Side-chain changes in a nanobody modelled against a DNA ligase LigA-related protein

The starting design was a 119-residue nanobody that sat across the helices and an adjoining loop of its target, a DNA ligase LigA-related protein from Heyndrickxia sporothermodurans. None of the binders was made or assayed, and all structures and outcomes were computed.

Target sequence: MKSPDEIKTLIKRRRRQLTVHSFGYYRLNDNIIDDHTFDKWSNELVQLQQEYPELAKQVELHEYFESFDGSTGFDLPTHLPWVADVWYKLKRYMKEEV

Starting binder, numbered sequentially along the chain: EVQLVESGGGLVQPGGSLRLSCAASGFPFRFYGMSWVRQAPGKGLEWVSYIYANGIYTNYADSVKGRFTISRDNSKNTLYLQMNSLRAEDTASYYCARVSSLSGRPNVWGQGTLVTVSS

The predicted pose of the binder on its target:
């Protein structure tokens, strides 16, 4: 069984991943990942937040994700300054793996 | 296996009503936005309506606003389309579709149910 800290870490990772990749798609019309991968992560996050609602309240970005139902990443907080920074770091990493 | 199965199509006179159902299985229905899309004989696909996973937001093509209502019952894994004031131009095969949360594109389709509006 995962510990509360492991669950919170996964919720945080999924929230950040969905926000970053929504930035790439909606703001830049670009993709690192495909629809299938994004939808899988979206599904996993919604399940975690429903199963562990009290832990989810303790994780960053909760105010943006408490209404997230898995329908779309369009309204995620892609405007936050760190989001673009992470996106461009991921793009650089993907190019360097060639 | 991920499946969407539509039902409720048939022959109806202009001005009549039909209610379409779409039974979903093999995936967590409550986590996905869903659409109805139609294809008139010999024509391309036309988006009809969309509903959020939680059922709160709905949207419609201008051609059906005020006449069609999309809804869902997540406890029954079922999507609905209530069609009122039907017109001949509503004649089409109606498809239920699961929508990606990233692209907004359908990634799972049903086989369709035929609606014929004729005198």
């Amino acid at each position: 069984m995962k510990s509360p800290d492991e669950i919170k870490t996964l919720i945080k990772r999924r929230r950040r991943q969905l926000t970053v990749h929504s930035f790439g798609y909606y703001r830049l019309n670009d993709n690192i990942i495909d629809d299938h991968t994004f939808d899988k992560w979206s599904n996993e996050l919604v399940q975690l937040q429903q199963e562990y609602p009290e832990l989810a309240k303790q994780v960053e970005l909760h105010e943006y994700f408490e209404s997230f139902d898995g329908s779309t990443g369009f309204d995620l907080p892609t405007h936050l300054p760190w989001v673009a920074d992470v996106w461009y770091k991921l793009k650089r990493y993907m190019k360097e793996e060639v | 296996e991920v499946q969407l199965v539509e039902s409720g199509g048939g022959l109806v006179q202009p001005g009549g009503s039909l209610r379409l159902s779409c039974a979903a299985s093999g995936f967590p229905f409550r986590f996905y936005g869903m659409s109805w899309v139609r294809q008139a004989p010999g024509k391309g696909l036309e988006w009809v309506s969309y509903i959020y996973a939680n059922g709160i937001y709905t949207n419609y093509a201008d051609s059906v606003k005020g006449r069609f209502t999309i809804s869902r019952d997540n406890s029954k894994n079922t999507l609905y389309l209530q069609m009122n004031s039907l017109r001949a131009e509503d004649t089409a095969s109606y498809y239920c579709a699961r929508v990606s949360s990233l692209s907004g594109r359908p990634n799972v389709w049903g086989q369709g149910t035929l609606v014929t509006v004729s005198s």

In CDR1, binder Phe31 rested on target Asn43, Val46 and Gln47. CDR2 met the target loop at Asp69, Ser71 and Thr72. CDR3 lay against target Tyr25 and Phe38 and formed hydrogen bonds with Tyr26, Asp35, Asp39 and Gly73. Each trial altered the best design so far, called the parent sequence.

In trial 1, the binder with serine 103 to arginine in CDR3 was predicted to underperform the parent sequence by a wide margin. Ser103 had touched target Tyr25 and hydrogen-bonded to Asp35, whereas the variant could not be placed reliably. Arginine complements aspartate in charge but was probably too long here.

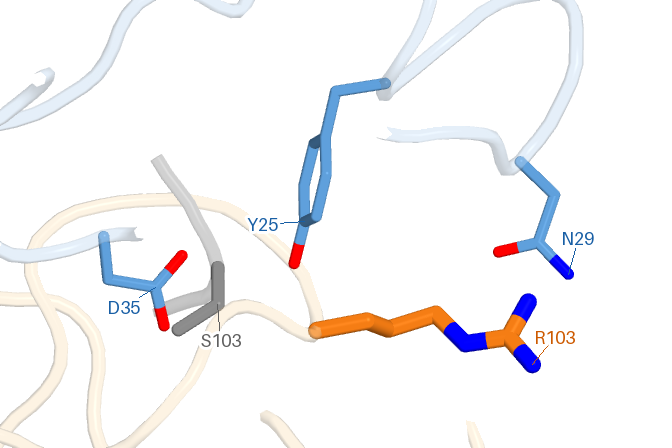
Serine 103 to arginine near target Tyr25 and Asp35, with the old side chain gray, the new one orange and target residues blue. Dashes in these pictures mark polar contacts in a single prediction; the discussion ignores those that don't recur across predictions.

Once tyrosine 52 to phenylalanine was made in CDR2 in trial 2, the binder was expected to grip the target far more loosely. Tyr52 had leaned on target Ser71 and Thr72, and the variant's position was uncertain. The missing hydroxyl had no identified hydrogen bond to the target, so the contacts did not explain the loss.

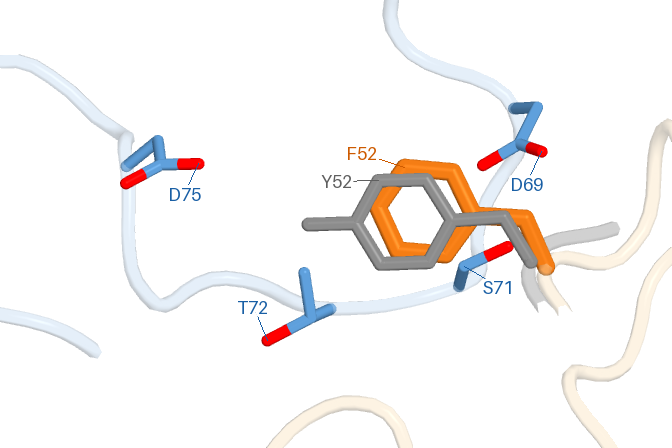
Tyrosine 52 to phenylalanine, with target Asp69, Ser71 and Thr72.

In trial 3, the predicted effect of tyrosine 32 to glutamine, tyrosine 52 to threonine and serine 101 to threonine was favorable, and this became the parent sequence. In CDR1, Gln32 settled against target Asp39, which the tyrosine had only grazed. Thr52 kept Ser71 but gave up Thr72. In CDR3, Thr101 retained the backbone bonds to Asp39 and Gly73, lost the serine's bond to Tyr26 and its side-chain bond to Asp39, and hydrogen-bonded to the Gly70 backbone. It also extended its packing to Ser42, Phe68, Gly70 and Ser71, while binder Pro28 reached target Asn43. No single change could be credited.

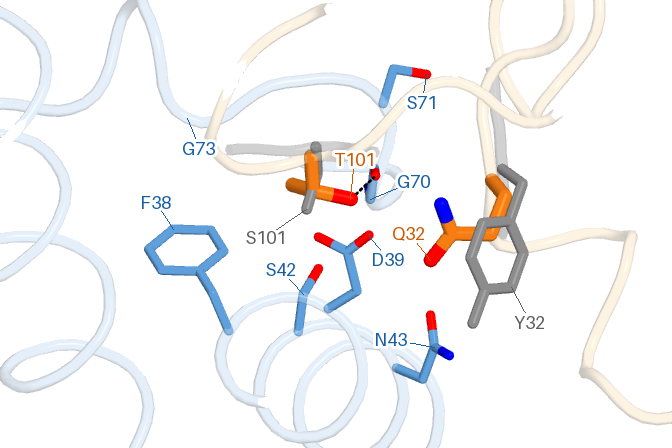
Serine 101 to threonine and tyrosine 32 to glutamine, with target Phe38, Asp39, Ser42 and Gly70.

In trial 4, with serine 103 to arginine present in the new parent sequence, modelled binding appeared greatly diminished. The serine had still met target Tyr25 and Asp35, and the variant again lacked a dependable placement, consistent with limited room.

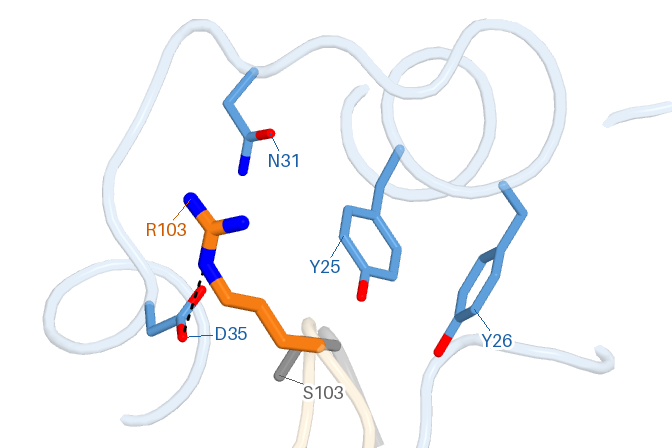
Serine 103 to arginine, with target Tyr25, Tyr26 and Asp35.

With asparagine 107 to histidine in place in CDR3 in trial 5, the binder was computed to fall far short of the parent sequence. Asn107 had touched target His36 and hydrogen-bonded to Asp39. No clear binding mode emerged, perhaps because the ring could not reproduce the amide's geometry.

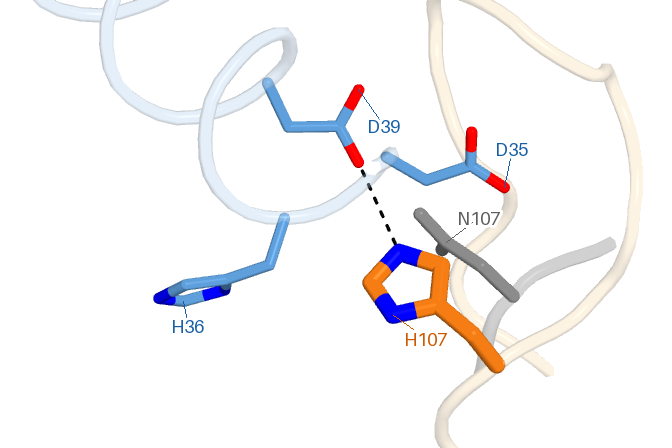
Asparagine 107 to histidine, with target Asp35, His36 and Asp39.

When asparagine 107 to aspartate was introduced in trial 6, predicted binding was severely weakened. The variant had no settled position. Aspartate matches asparagine in size but replaces a hydrogen-bond donor with a negative charge, which target Asp39 and nearby Asp35 would probably repel.

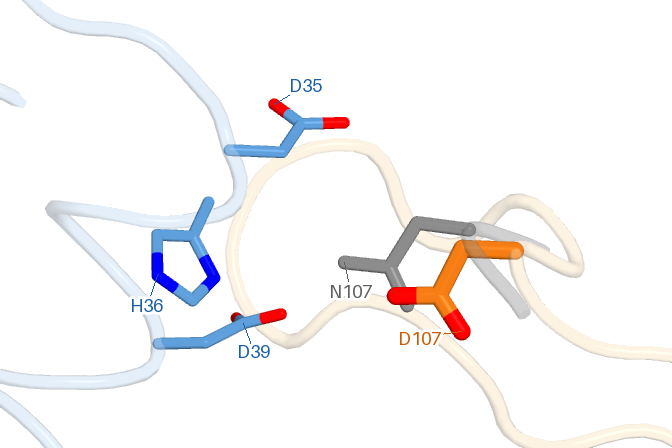
Asparagine 107 to aspartate, with target Asp35, His36 and Asp39.

In trial 7, the binder with arginine 30 to glycine, phenylalanine 31 to methionine and asparagine 54 to tyrosine was predicted to bind far worse than the parent sequence. Arg30 had only skimmed target Gln50 and Asp69, but Phe31 had covered Asn43, Val46, Gln47 and Gln50, and Asn54 in CDR2 had hydrogen-bonded to Asp69. The variant could not be positioned with confidence, and the changes' effects were inseparable.

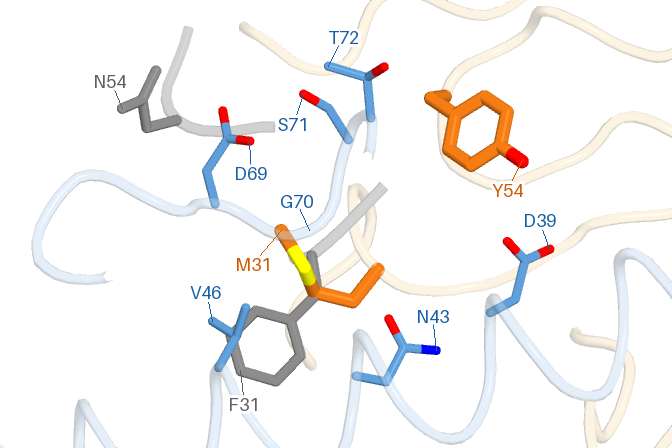
Phenylalanine 31 to methionine and asparagine 54 to tyrosine, with target Asn43, Val46 and Asp69.

Once phenylalanine 31 to leucine was made in trial 8, the expected grip was much looser. Leu31 still reached target Asn43, Val46 and Gln47 but not Gln50, which bonded to binder Arg30 instead. Elsewhere, binder Pro28 left Asn43, Thr101 left Phe68, and Asn107 lost its bond to Asp39. The broad aromatic ring may have helped to seat the whole binder.

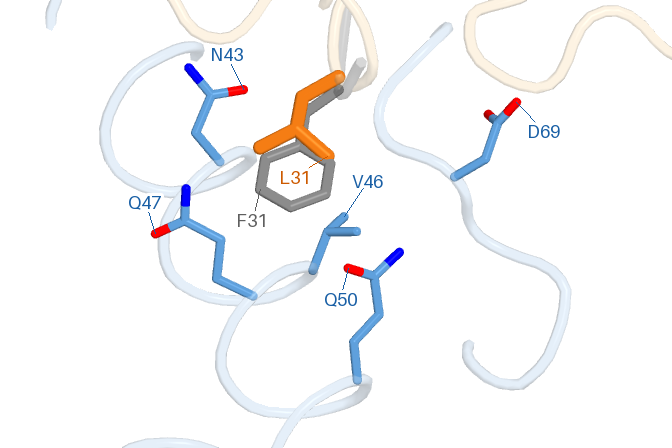
Phenylalanine 31 to leucine, with target Asn43, Val46, Gln47 and Gln50.

In trial 9, the computed effect of serine 103 to threonine was favorable, and the change was carried forward. Thr103 lay against target Tyr25 and Asp35 without the serine's hydrogen bond. Binder Ser100 also lost a bond to Asp35, while Asn107 gained one and pressed against that residue. An added methyl group apparently fitted where arginine had not.

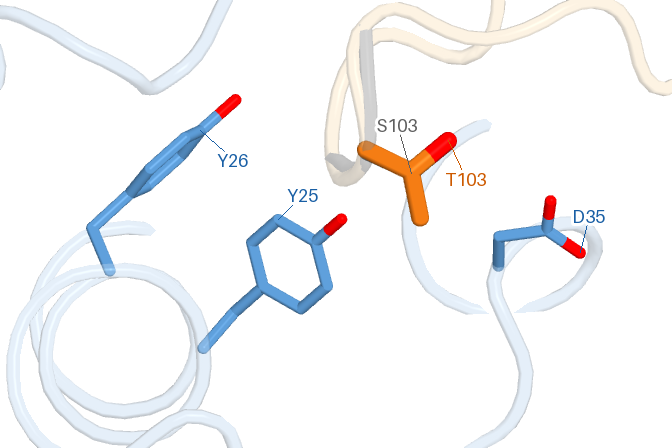
Serine 103 to threonine, with target Tyr25, Tyr26 and Asp35.

In trial 10, in the presence of serine 100 to arginine, arginine 105 to tyrosine and asparagine 107 to isoleucine, all in CDR3, predicted binding appeared sharply reduced. Arg105 had made no lasting target contact, but Ser100 and Asn107 had both engaged target Asp35 and Asp39. No reliable complex resulted, possibly through crowding at position 100 or loss of the donor at 107.

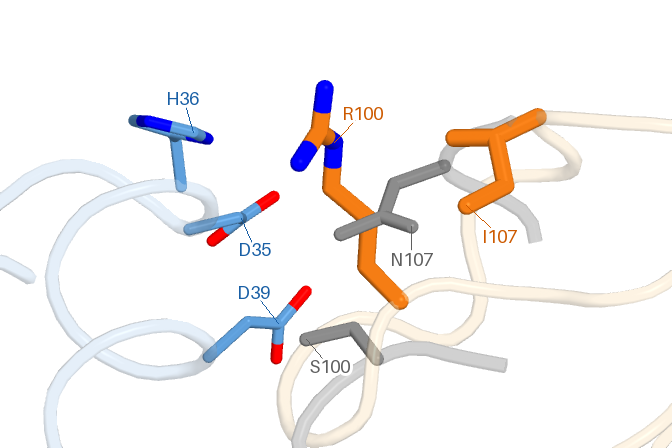
Serine 100 to arginine and asparagine 107 to isoleucine, with target Asp35, His36 and Asp39.

With asparagine 107 to glutamine in place in trial 11, the binder was expected to trail the parent sequence badly. The contacts with target Asp35, His36 and Asp39 gave way to an uncertain placement. Glutamine keeps the amide but is one methylene longer, suggesting that reach mattered as well as chemistry.

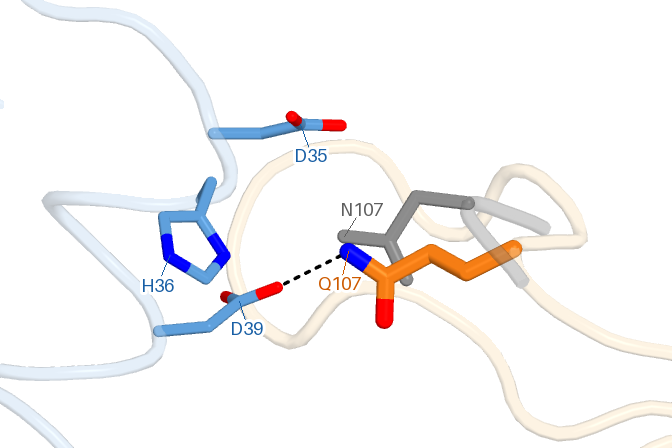
Asparagine 107 to glutamine, with target Asp35, His36 and Asp39.

When threonine 101 to alanine was introduced in trial 12, predicted binding was essentially unchanged, and threonine was retained. Ala101 kept contact with target Phe38 and Thr72 and the backbone bonds to Asp39 and Gly73. It lost Ser42, Phe68, Gly70 and Ser71, and binder Leu102 lost its backbone bond to Asp39. Position 101 therefore seemed to contribute mainly through its backbone and compact fit.

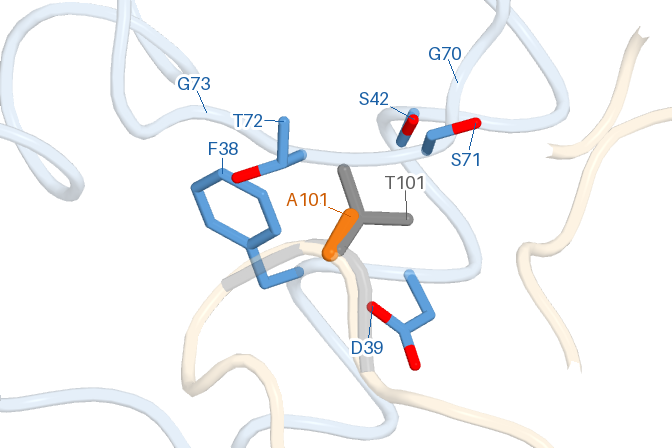
Threonine 101 to alanine, with target Phe38, Asp39, Thr72 and Gly73.

In trial 13, the binder with threonine 52 to lysine, threonine 101 to glutamine and leucine 102 to tyrosine was computed to perform far below the parent sequence. Leu102 had nestled against target Tyr25, Asp35 and Phe38, and both threonines had met the target loop. The variant's placement was unresolved, and any of the larger side chains might have caused crowding.

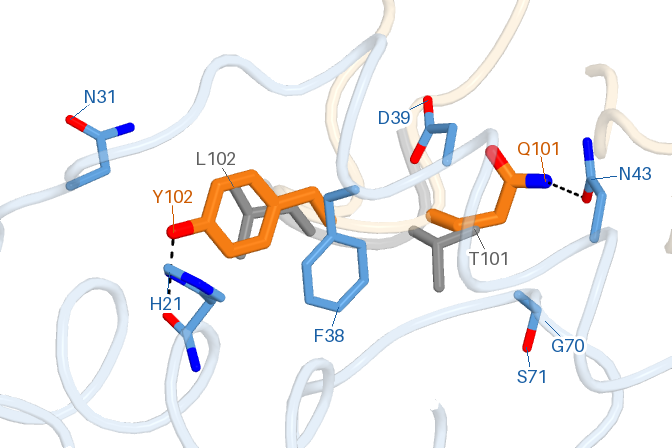
Threonine 101 to glutamine and leucine 102 to tyrosine, with target Phe38, Asp39 and Gly70.

Once asparagine 54 to lysine, threonine 101 to tyrosine and threonine 103 to valine were made in trial 14, the binder was predicted to hold the target much less tightly. No trustworthy arrangement was found. Lysine removed the amide bonded to target Asp69, tyrosine added bulk by Phe38, and valine removed a hydroxyl near Tyr25 and Asp35; any could have contributed.

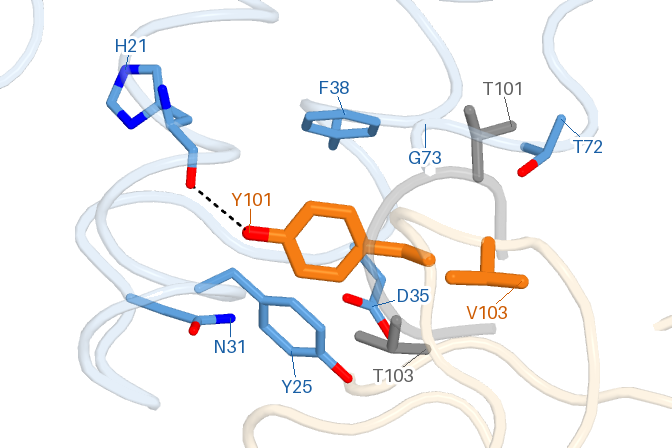
Threonine 101 to tyrosine and threonine 103 to valine, with target Tyr25, Asp35 and Phe38.

In trial 15, the modelled effect of threonine 52 to alanine, serine 100 to asparagine and threonine 101 to serine was strongly detrimental. The variant lacked a well-defined position. Because position 101 had already accommodated serine and alanine, the likelier causes were reduced contact with target Ser71 at position 52 or added bulk beside Asp35 and Asp39 at position 100.

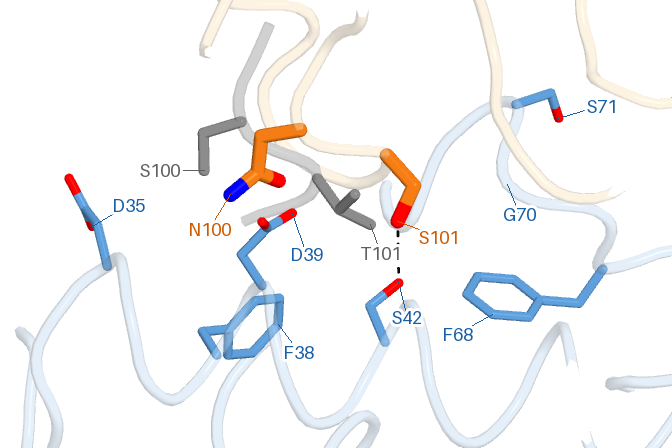
Threonine 101 to serine and serine 100 to asparagine, with target Asp35, Phe38 and Asp39.

In trial 16, with glutamine 32 to tyrosine, threonine 101 to proline and asparagine 107 to aspartate present, computed binding appeared greatly diminished. No convincing complex formed in the model. Gln32 had rested on target Asp39, and proline lacks the backbone NH available to Thr101, but Asp107 had been damaging alone and might have sufficed.

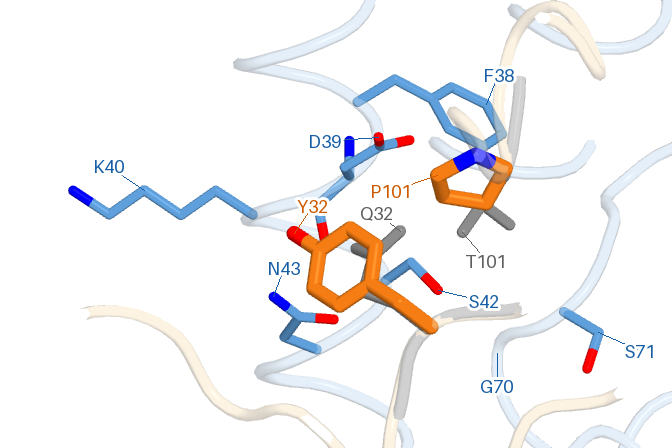
Threonine 101 to proline and glutamine 32 to tyrosine, overlaid on the parent's pose, with target Phe38, Asp39 and Asn43.

With glycine 33 to alanine in place in CDR1 in trial 17, the binder was predicted to outperform the parent sequence, which it replaced. Glycine had scarcely reached target Ser71, whereas alanine sat against it. The methyl group probably filled a small gap and may also have steadied the backbone.

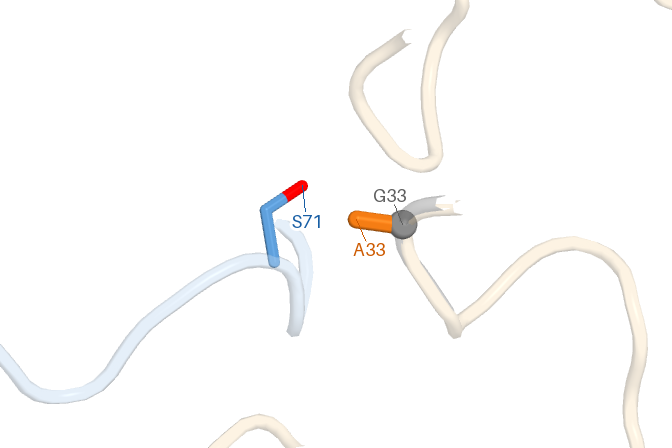
Glycine 33 to alanine, with target Ser71.

When threonine 52 to isoleucine, threonine 103 to tyrosine and glycine 104 to leucine were introduced in trial 18, predicted binding was greatly weakened. Thr52 had touched target Ser71, Thr103 had touched Tyr25, and Gly104 had brushed Tyr26. The variant could not be located with confidence, plausibly because of the combined bulk.

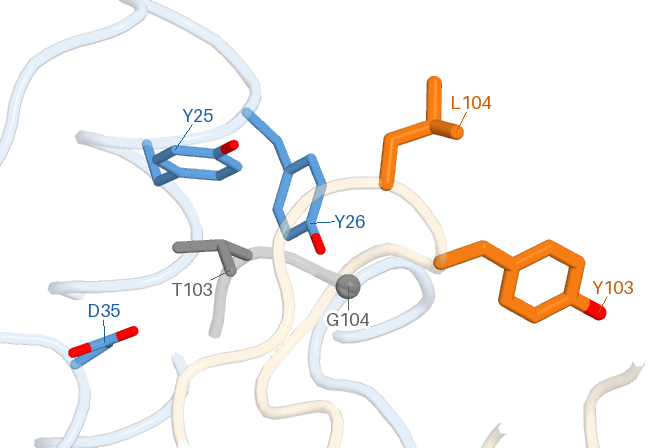
Threonine 103 to tyrosine and glycine 104 to leucine, overlaid on the parent's pose, with target Tyr25, Tyr26 and Asp35.

The best design came from trial 17 and carried Gln32, Ala33, Thr52, Thr101 and Thr103. Its interface was confidently modelled, and its predicted binding far exceeded that of the starting design.

Final sequence: EVQLVESGGGLVQPGGSLRLSCAASGFPFRFQAMSWVRQAPGKGLEWVSYITANGIYTNYADSVKGRFTISRDNSKNTLYLQMNSLRAEDTASYYCARVSTLTGRPNVWGQGTLVTVSS

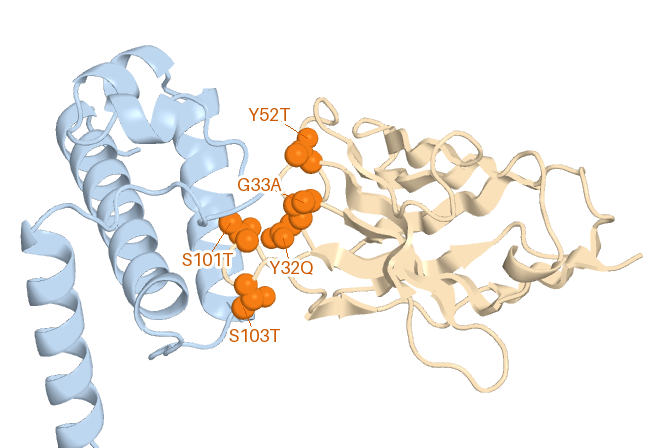
The final complex, with the target pale blue, the binder pale orange and side chains differing from the start as orange spheres.

Overall, the predictions favored compact polar groups facing target Asp35 and Asp39: serine at binder position 100 and especially asparagine at 107, where histidine, aspartate and glutamine each fared poorly. In the final model, binder Arg98 also formed a salt bridge with Asp39 and a hydrogen bond to His36. The predictions favored an aromatic ring at 31 over the helix from Asn43 to Gln50, a small residue at 101 with its backbone free to bond to Asp39 and Gly73, threonine at 103 against Tyr25, and alanine at 33 against Ser71. Gln32 on Asp39, Thr52 on Ser71, Asn54 on Asp69 and Leu102 on Tyr25 and Phe38 also carried the interface, although none was varied alone from that residue. The features to avoid were negative charge at 107, leucine at 31, phenylalanine at 52, arginine at 103 and, less certainly, added bulk elsewhere in CDR3 positions 100 to 104.